Side-chain substitutions in a minibinder against a Spo0E family phosphatase

The surface that the binder covers is a mostly helical face of the Spo0E family sporulation regulatory protein-aspartic acid phosphatase from Clostridium estertheticum. Leucines, isoleucines, valines and a tyrosine form a hydrophobic strip there, bordered by charged side chains. The binder is a 76-residue chain of three helices.

Target sequence: MKELKLKLDKLIIKNNFDLKAPEVIMVSQELDKVIAKEQKYRYALEDVLQNLRSIESPNSDDEYIDYSIKIIVEILK

Starting design: SRARERFERLLEALERALERGDEEAIREAEAALREFLRGIARLRRREAQIVRENPDSPNGRQLAEQLARQLEEVLQ

The predicted pose of the binder on its target:
């Protein structure tokens, strides 16, 4: 992500701050994809931690962990 | 955080394995992710046990809050 942000900054300067320049748009779209992936992973972590917060029942840890993995697989599909 | 970075690498490995349909890579990524989650589950159980064993203790509540903060750092 940092490398793409730096590249985008350099391309904006190179193109005199024309945000509609094709190479600026292309790198901006790639950055958007990286940001979306990181948000997807953040949601997966939050869902899993919420599930693991309910570990106070007599159920085994493996049961909660197995369910969390099913959630993660469904998110990543 | 270091734990968050490891979690994200595990998710990326699993996502790539799912995209390829590589059953062995899927099992390996799930096993690694399971071990990571076992660590978190142990912290949650320790927090719950402290609260259960020390319902009126200010020291027990403070320790449980420290463990809860450790779990929240995984998200940072």
């Amino acid at each position: 992500m940092k490398e793409l942000k730096l590249k985008l900054d350099k391309l904006i300067i190179k193109n005199n701050f024309d945000l509609k320049a094709p190479e600026v748009i292309m790198v901006s779209q790639e950055l958007d994809k990286v940001i979306a992936k990181e948000q997807k992973y953040r949601y997966a972590l939050e869902d899993v931690l919420q599930n693991l917060r309910s570990i106070e029942s007599p159920n085994s840890d493996d049961e909660y962990i197995d369910y969390s993995i099913k959630i993660i697989v469904e998110i990543l599909k | 955080s270091r734990a968050r970075e490891r979690f994200e690498r595990l998710l990326e490995a699993l996502e790539r394995a799912l995209e390829r349909g590589d059953e062995e890579a899927i099992r390996e990524a799930e096993a690694a992710l399971r071990e990571f989650l076992r660590g978190i589950a142990r912290l949650r159980r320790r927090e719950a046990q402290i609260v259960r064993e020390n319902p009126d203790s200010p020291n027990g509540r403070q320790l449980a809050e420290q463990l809860a903060r450790q779990l929240e750092e995984v998200l940072q």

All structures and binding outcomes described here are computed, and none has been tested by experiment. Each step makes one or two substitutions in the parent, the best binder design up to that point.

The first step combines F7L and R44V, and the variant is predicted to bind far more weakly than the starting design. In the parent, Phe7 of helix 1 lies against the target's Ala44, Leu45 and Ile72, while Arg44 of helix 2 rests on the target's Arg53 and hydrogen-bonds to its backbone. Both replacements are smaller, and a valine side chain cannot form that bond. The variant has no reliable modelled placement, so neither loss can be singled out, and both substitutions are dropped.

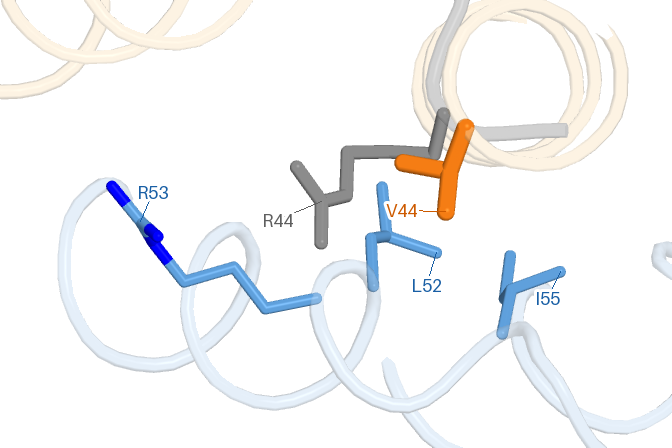
R44V laid onto the parent's pose, with the old side chain in gray, the new in orange, and the target's Leu52, Arg53 and Ile55 in blue. These views use one predicted model apiece and draw its polar contacts as dashes; only those that persist from model to model count as bonds in the text.

With F7K and E15Y, predicted binding is again far weaker. The parent's Glu15, on helix 1, forms a salt bridge with the target's Lys40, hydrogen-bonds to its Tyr41 and touches its Leu76. Tyrosine lacks the charge for that bridge, and lysine at position 7 would bring a charge onto hydrophobic surface. Either could explain why no dependable complex emerges, and the parent stays.

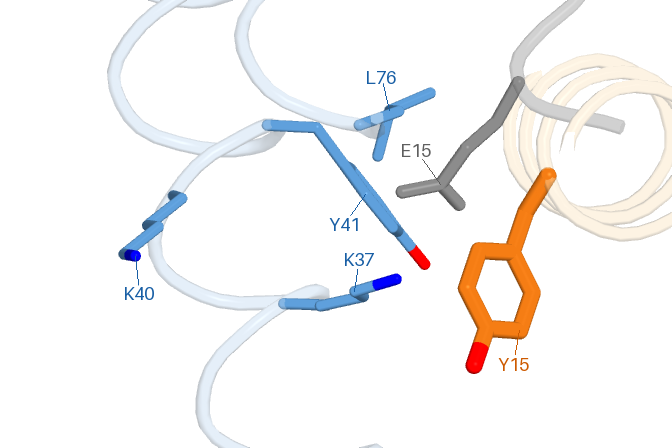
E15Y beside the target's Lys37, Lys40, Tyr41 and Leu76.

R34S, in helix 2, gives a design predicted to bind more tightly. Arg34 lies across the target's Ile65 and Ile69 and pairs with its Asp66, whereas serine only grazes the isoleucines. Elsewhere, the binder's Leu33 and Leu37 reach the target's Ile69 and the binder's Leu18 meets the target's Leu76, although Arg44 of the binder loses its backbone hydrogen bond. Removing the long side chain may let the nonpolar faces settle together. This design becomes the parent.

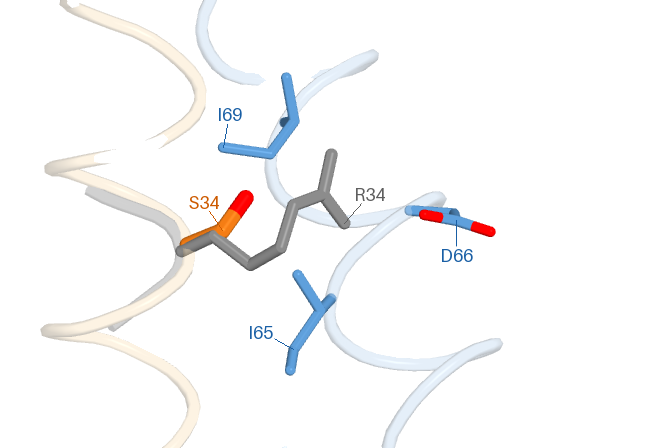
R34S with the target's Ile65, Asp66 and Ile69.

The next step pairs L11M with R44Q, and predicted binding tightens. On helix 1, Met11 keeps leucine's contacts with the target's Tyr41 and Ile72 and extends to its Leu76, as a longer, flexible hydrophobic chain can. Where the parent's Arg44 touches only the target's Leu52, Gln44 also meets its Arg53 and restores the hydrogen bond to that backbone. The binder's Leu37 gains the target's Leu52, while the binder's Phe7 and Leu33 shed some packing. The benefit cannot be divided between the substitutions, and both are carried forward.

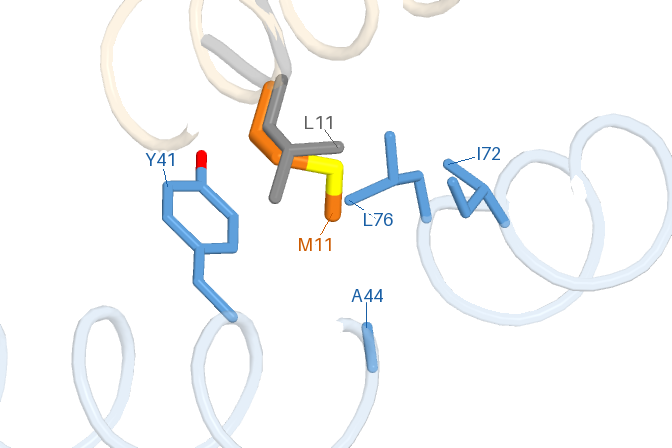
L11M among the target's Tyr41, Ala44, Ile72 and Leu76.

A variant carrying E15V and R45N is expected to bind far more weakly. Each substitution removes a charged partner: binder Glu15 pairs with target Lys40, and binder Arg45, on helix 2, pairs with target Asp61 while leaning on target Pro58. The shorter, neutral replacements cannot make salt bridges, which may be why the binder finds no convincing position. Neither is kept.

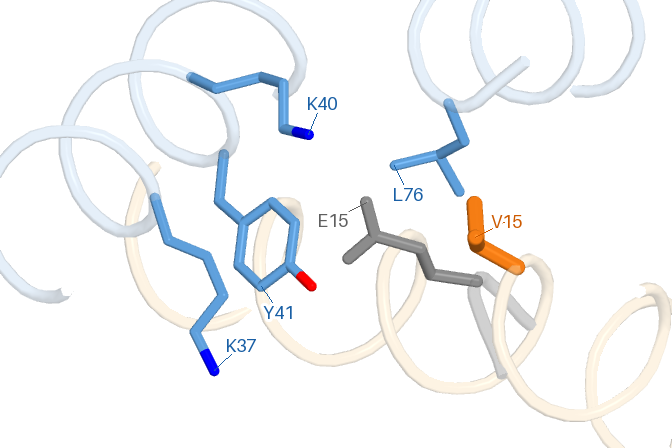
E15V superimposed on the parent's pose, near the target's Lys37, Lys40, Tyr41 and Leu76.

R4Y together with F7L greatly weakens modelled binding. In the parent, Arg4 on helix 1 rests against the target's Arg42 despite their like charges, and the binder's Phe7 now contacts the target's Tyr41 and Leu45. The variant's placement is too uncertain to read new contacts from. F7L also features in the first step, which casts suspicion on losing the ring, although neither step isolates it. The parent is retained.

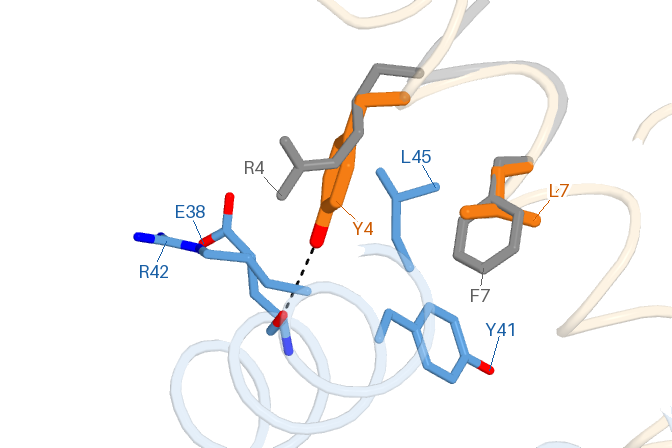
R4Y and F7L facing the target's Glu38, Tyr41, Arg42 and Leu45.

R4A alone is predicted to bind far more weakly and is set aside. Alanine removes the positive charge near the target's Arg42 but makes no lasting contact of its own. Packing also disappears between binder Glu12 and target Tyr41, and between binder Val74 and target Leu45. The arginine's long side chain appears to contribute more than its charge repulsion costs.

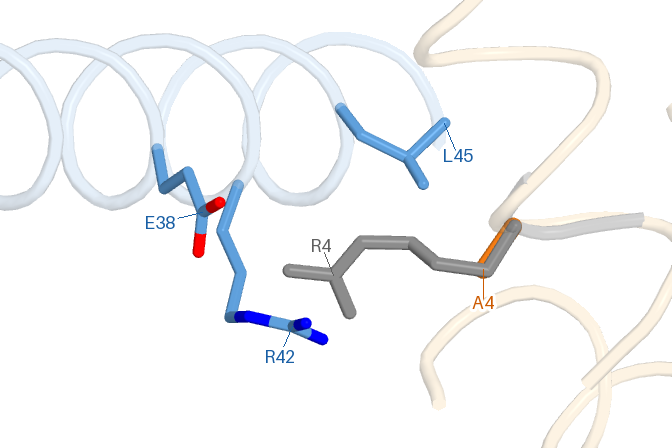
R4A opposite the target's Glu38, Arg42 and Leu45.

Introducing L33Q and S34P into helix 2 causes a large fall in predicted binding. The parent's Leu33 only brushes the target's Ile69 and Ile72, and its Ser34 is similarly marginal, so lost contacts explain little. More plausibly, proline disturbs the helix or glutamine is too polar for its surroundings. No trustworthy complex is obtained, and the pair is discarded.

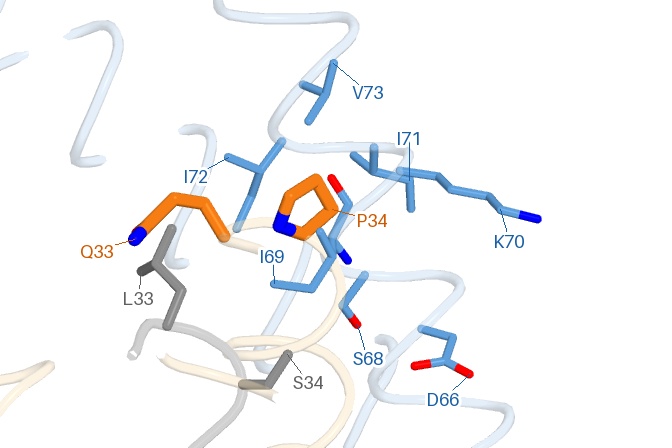
L33Q and S34P laid onto the parent's pose, alongside target residues including Asp66, Ile69, Ile72 and Val73.

The reversal S34R leaves predicted binding about the same. Arginine regains the target's Ile65 and the salt bridge with its Asp66, while binder Ile40 loses target Leu49. Serine's earlier advantage therefore seems to depend on context, since it is no longer evident with Met11 and Gln44 in the binder. The parent keeps Ser34.

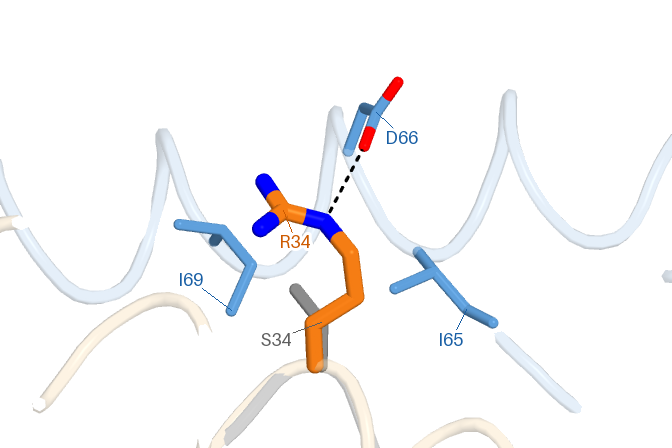
S34R next to the target's Ile65, Asp66 and Ile69.

After Q44M, the binder is predicted to bind far more weakly. Its Gln44 contacts the target's Leu52 and Arg53 and hydrogen-bonds to the latter's backbone. Methionine has similar reach but no side-chain donor, and the variant lacks a well-defined placement. This suggests that the polar tip matters, and Gln44 stays.

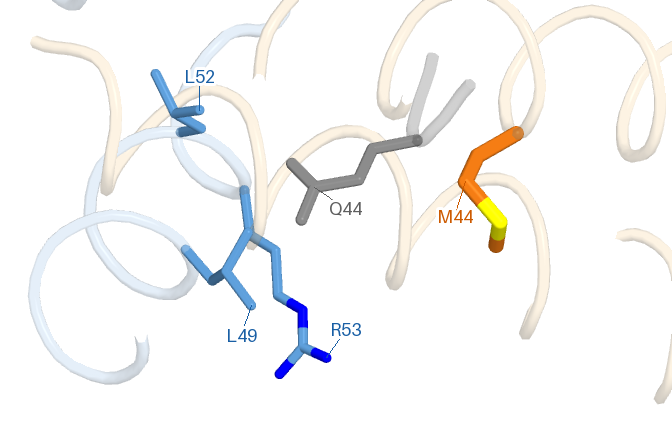
Q44M overlaid on the parent's pose, with the target's Leu49, Leu52 and Arg53.

E30I, on helix 2, makes computed binding much weaker. The parent's Glu30 lies against the target's Ile69, a neighbour that might seem to suit isoleucine, yet the variant cannot be placed with confidence. The contacts do not explain this result, and glutamate is retained.

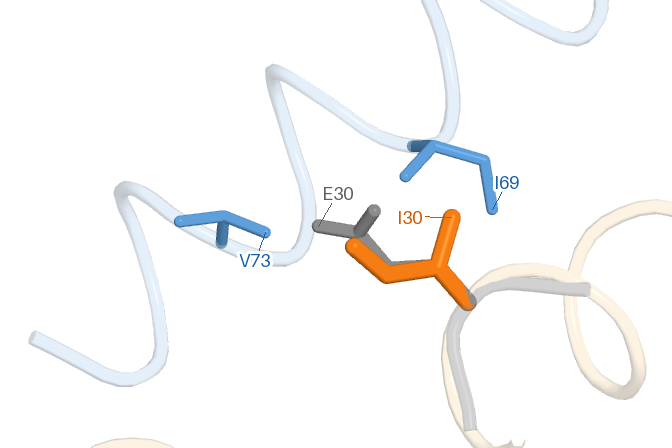
E30I laid onto the parent's pose, beside the target's Ile69 and Val73.

When R4E and E12L are made together, the design is predicted to bind far more weakly. Binder Glu4 forms a salt bridge with the target's Arg42 but also approaches its negatively charged Glu46. Further along helix 1, Leu12 gives up glutamate's bridge to the target's Lys37 and scarcely reaches its Tyr41. The binder's Glu15 switches from the target's Lys40 to its Lys37, and helix 2 loses packing on the target's Leu52. The new charge pairs apparently fail to offset this wider rearrangement, and neither substitution is adopted.

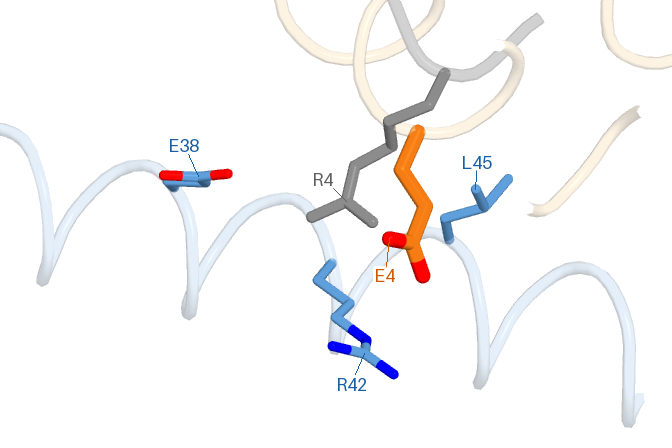
R4E near the target's Glu38, Arg42 and Leu45.

A41L weakens predicted binding. The parent's Ala41, on helix 2, sits just within reach of the target's Leu52, Ile55 and Asp61. Leucine presses against that aspartate, a poor partner for a hydrophobic group, while binder Leu37 loses target Ile65 and binder Gln44 loses its packing on target Arg53. The extra bulk may hold the helix away, and alanine remains.

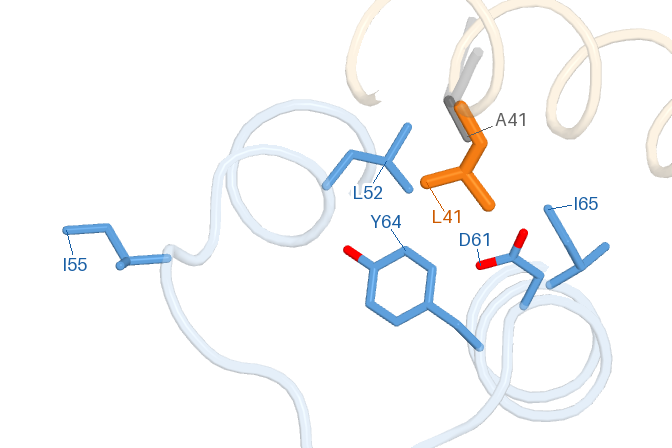
A41L among the target's Leu52, Ile55, Asp61, Tyr64 and Ile65.

With L37F, the design is predicted to bind more tightly. Leu37, on helix 2, touches the target's Val48, Leu52 and Ile65; phenylalanine gives up Leu52 but adds the target's Ile69 and Ile72. Binder Leu14 gains target Val73, binder Leu33 gains target Ile69, and the binder's Ala41 takes over from its Ile40 and Gln44 against target Leu52. The broad ring probably fills the hydrophobic strip more completely, and this variant becomes the parent.

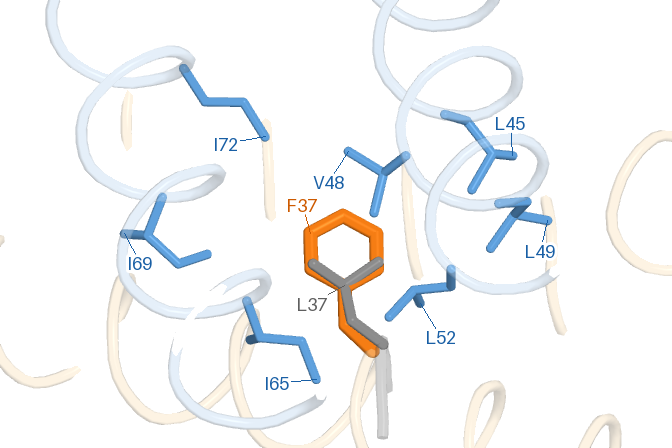
L37F against target residues including Val48, Leu52, Ile65, Ile69 and Ile72.

Combining F37L with A68E gives weaker predicted binding. Leucine returns to its earlier contacts, leaving the target's Ile69 and Ile72. On helix 3, Glu68 forms a salt bridge with the target's Arg53 where alanine has no stable contact. Given the preceding step, loss of the ring could account for the decline, and the new bridge does not make up for it. The parent is unchanged.

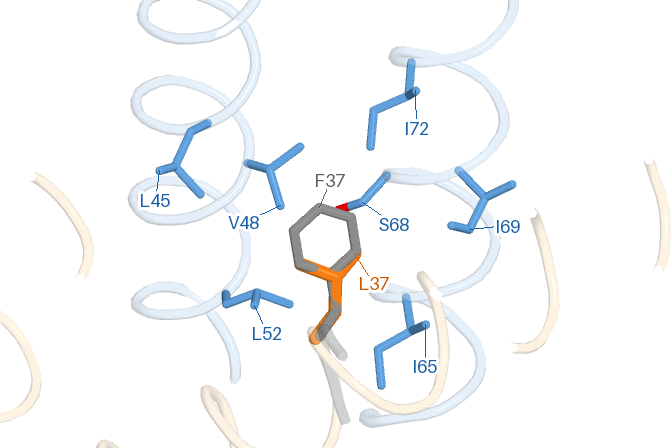
F37L with target residues including Val48, Leu52, Ile65, Ile69 and Ile72.

F7M yields a design expected to bind far more weakly. The parent's Phe7 sits against the target's Tyr41 and Leu45, and with methionine no reliable arrangement is found. Because this substitution stands alone, it suggests that hydrophobicity is insufficient here and that the flat, rigid ring matters, in keeping with the leucine and lysine variants. Phe7 is kept.

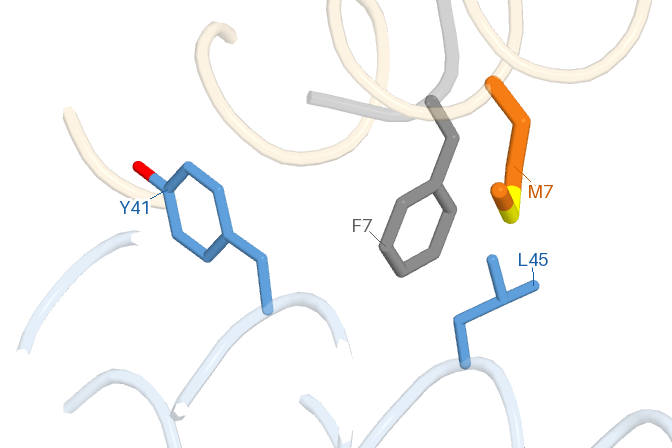
F7M beside the target's Tyr41 and Leu45.

E8N, on helix 1, makes little difference to predicted binding. Asparagine preserves glutamate's packing on the target's Tyr41 and adds a hydrogen bond to its Glu38. The negative charge thus seems dispensable, but the new bond brings no clear benefit, and the parent retains Glu8.

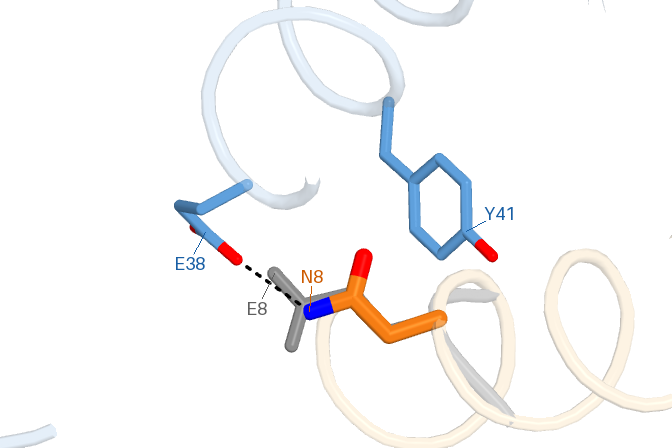
E8N with the target's Glu38 and Tyr41.

The best design overall is the one produced by the L37F step. It carries L11M, R34S, L37F and R44Q, has a confidently modelled interface, and is predicted to bind far more tightly than the starting design.

Final design: SRARERFERLMEALERALERGDEEAIREAEAALSEFFRGIARLQRREAQIVRENPDSPNGRQLAEQLARQLEEVLQ

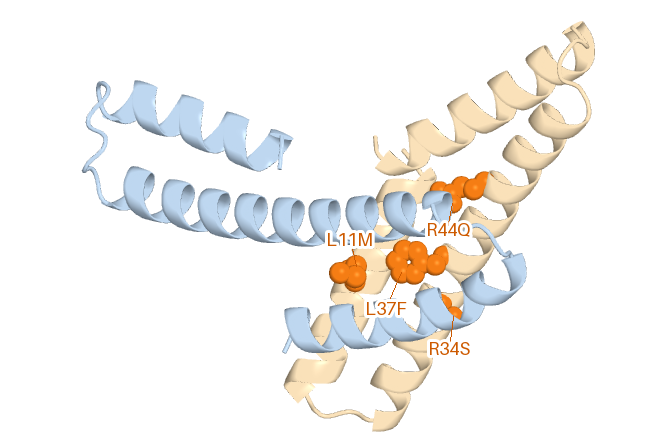
The whole final complex, with the target in pale blue, the binder in pale orange and the side chains that differ from the start as orange spheres.

Against this target, the predictions favor close coverage of the hydrophobic strip, with phenylalanine at binder position 7 against the target's Tyr41 and Leu45, and at position 37 against its Val48, Ile65, Ile69 and Ile72. They favor a small residue at 41 and, on evidence from a joint substitution, methionine at 11 with a glutamine at 44 that hydrogen-bonds to the target's backbone. Around this core they support keeping the binder's Arg4 and Glu30, and less directly its Glu12, Glu15 and Arg45, which are changed only in paired substitutions. Position 8 accepts glutamate or asparagine, and position 34 accepts serine or arginine once Met11 and Gln44 are present. The predictions disfavor removing either aromatic ring, adding bulk at 41, placing a nonpolar side chain at 44, and combining a polar residue at 33 with proline at 34. They also give no reason to trade hydrophobic packing for an extra salt bridge at the rim.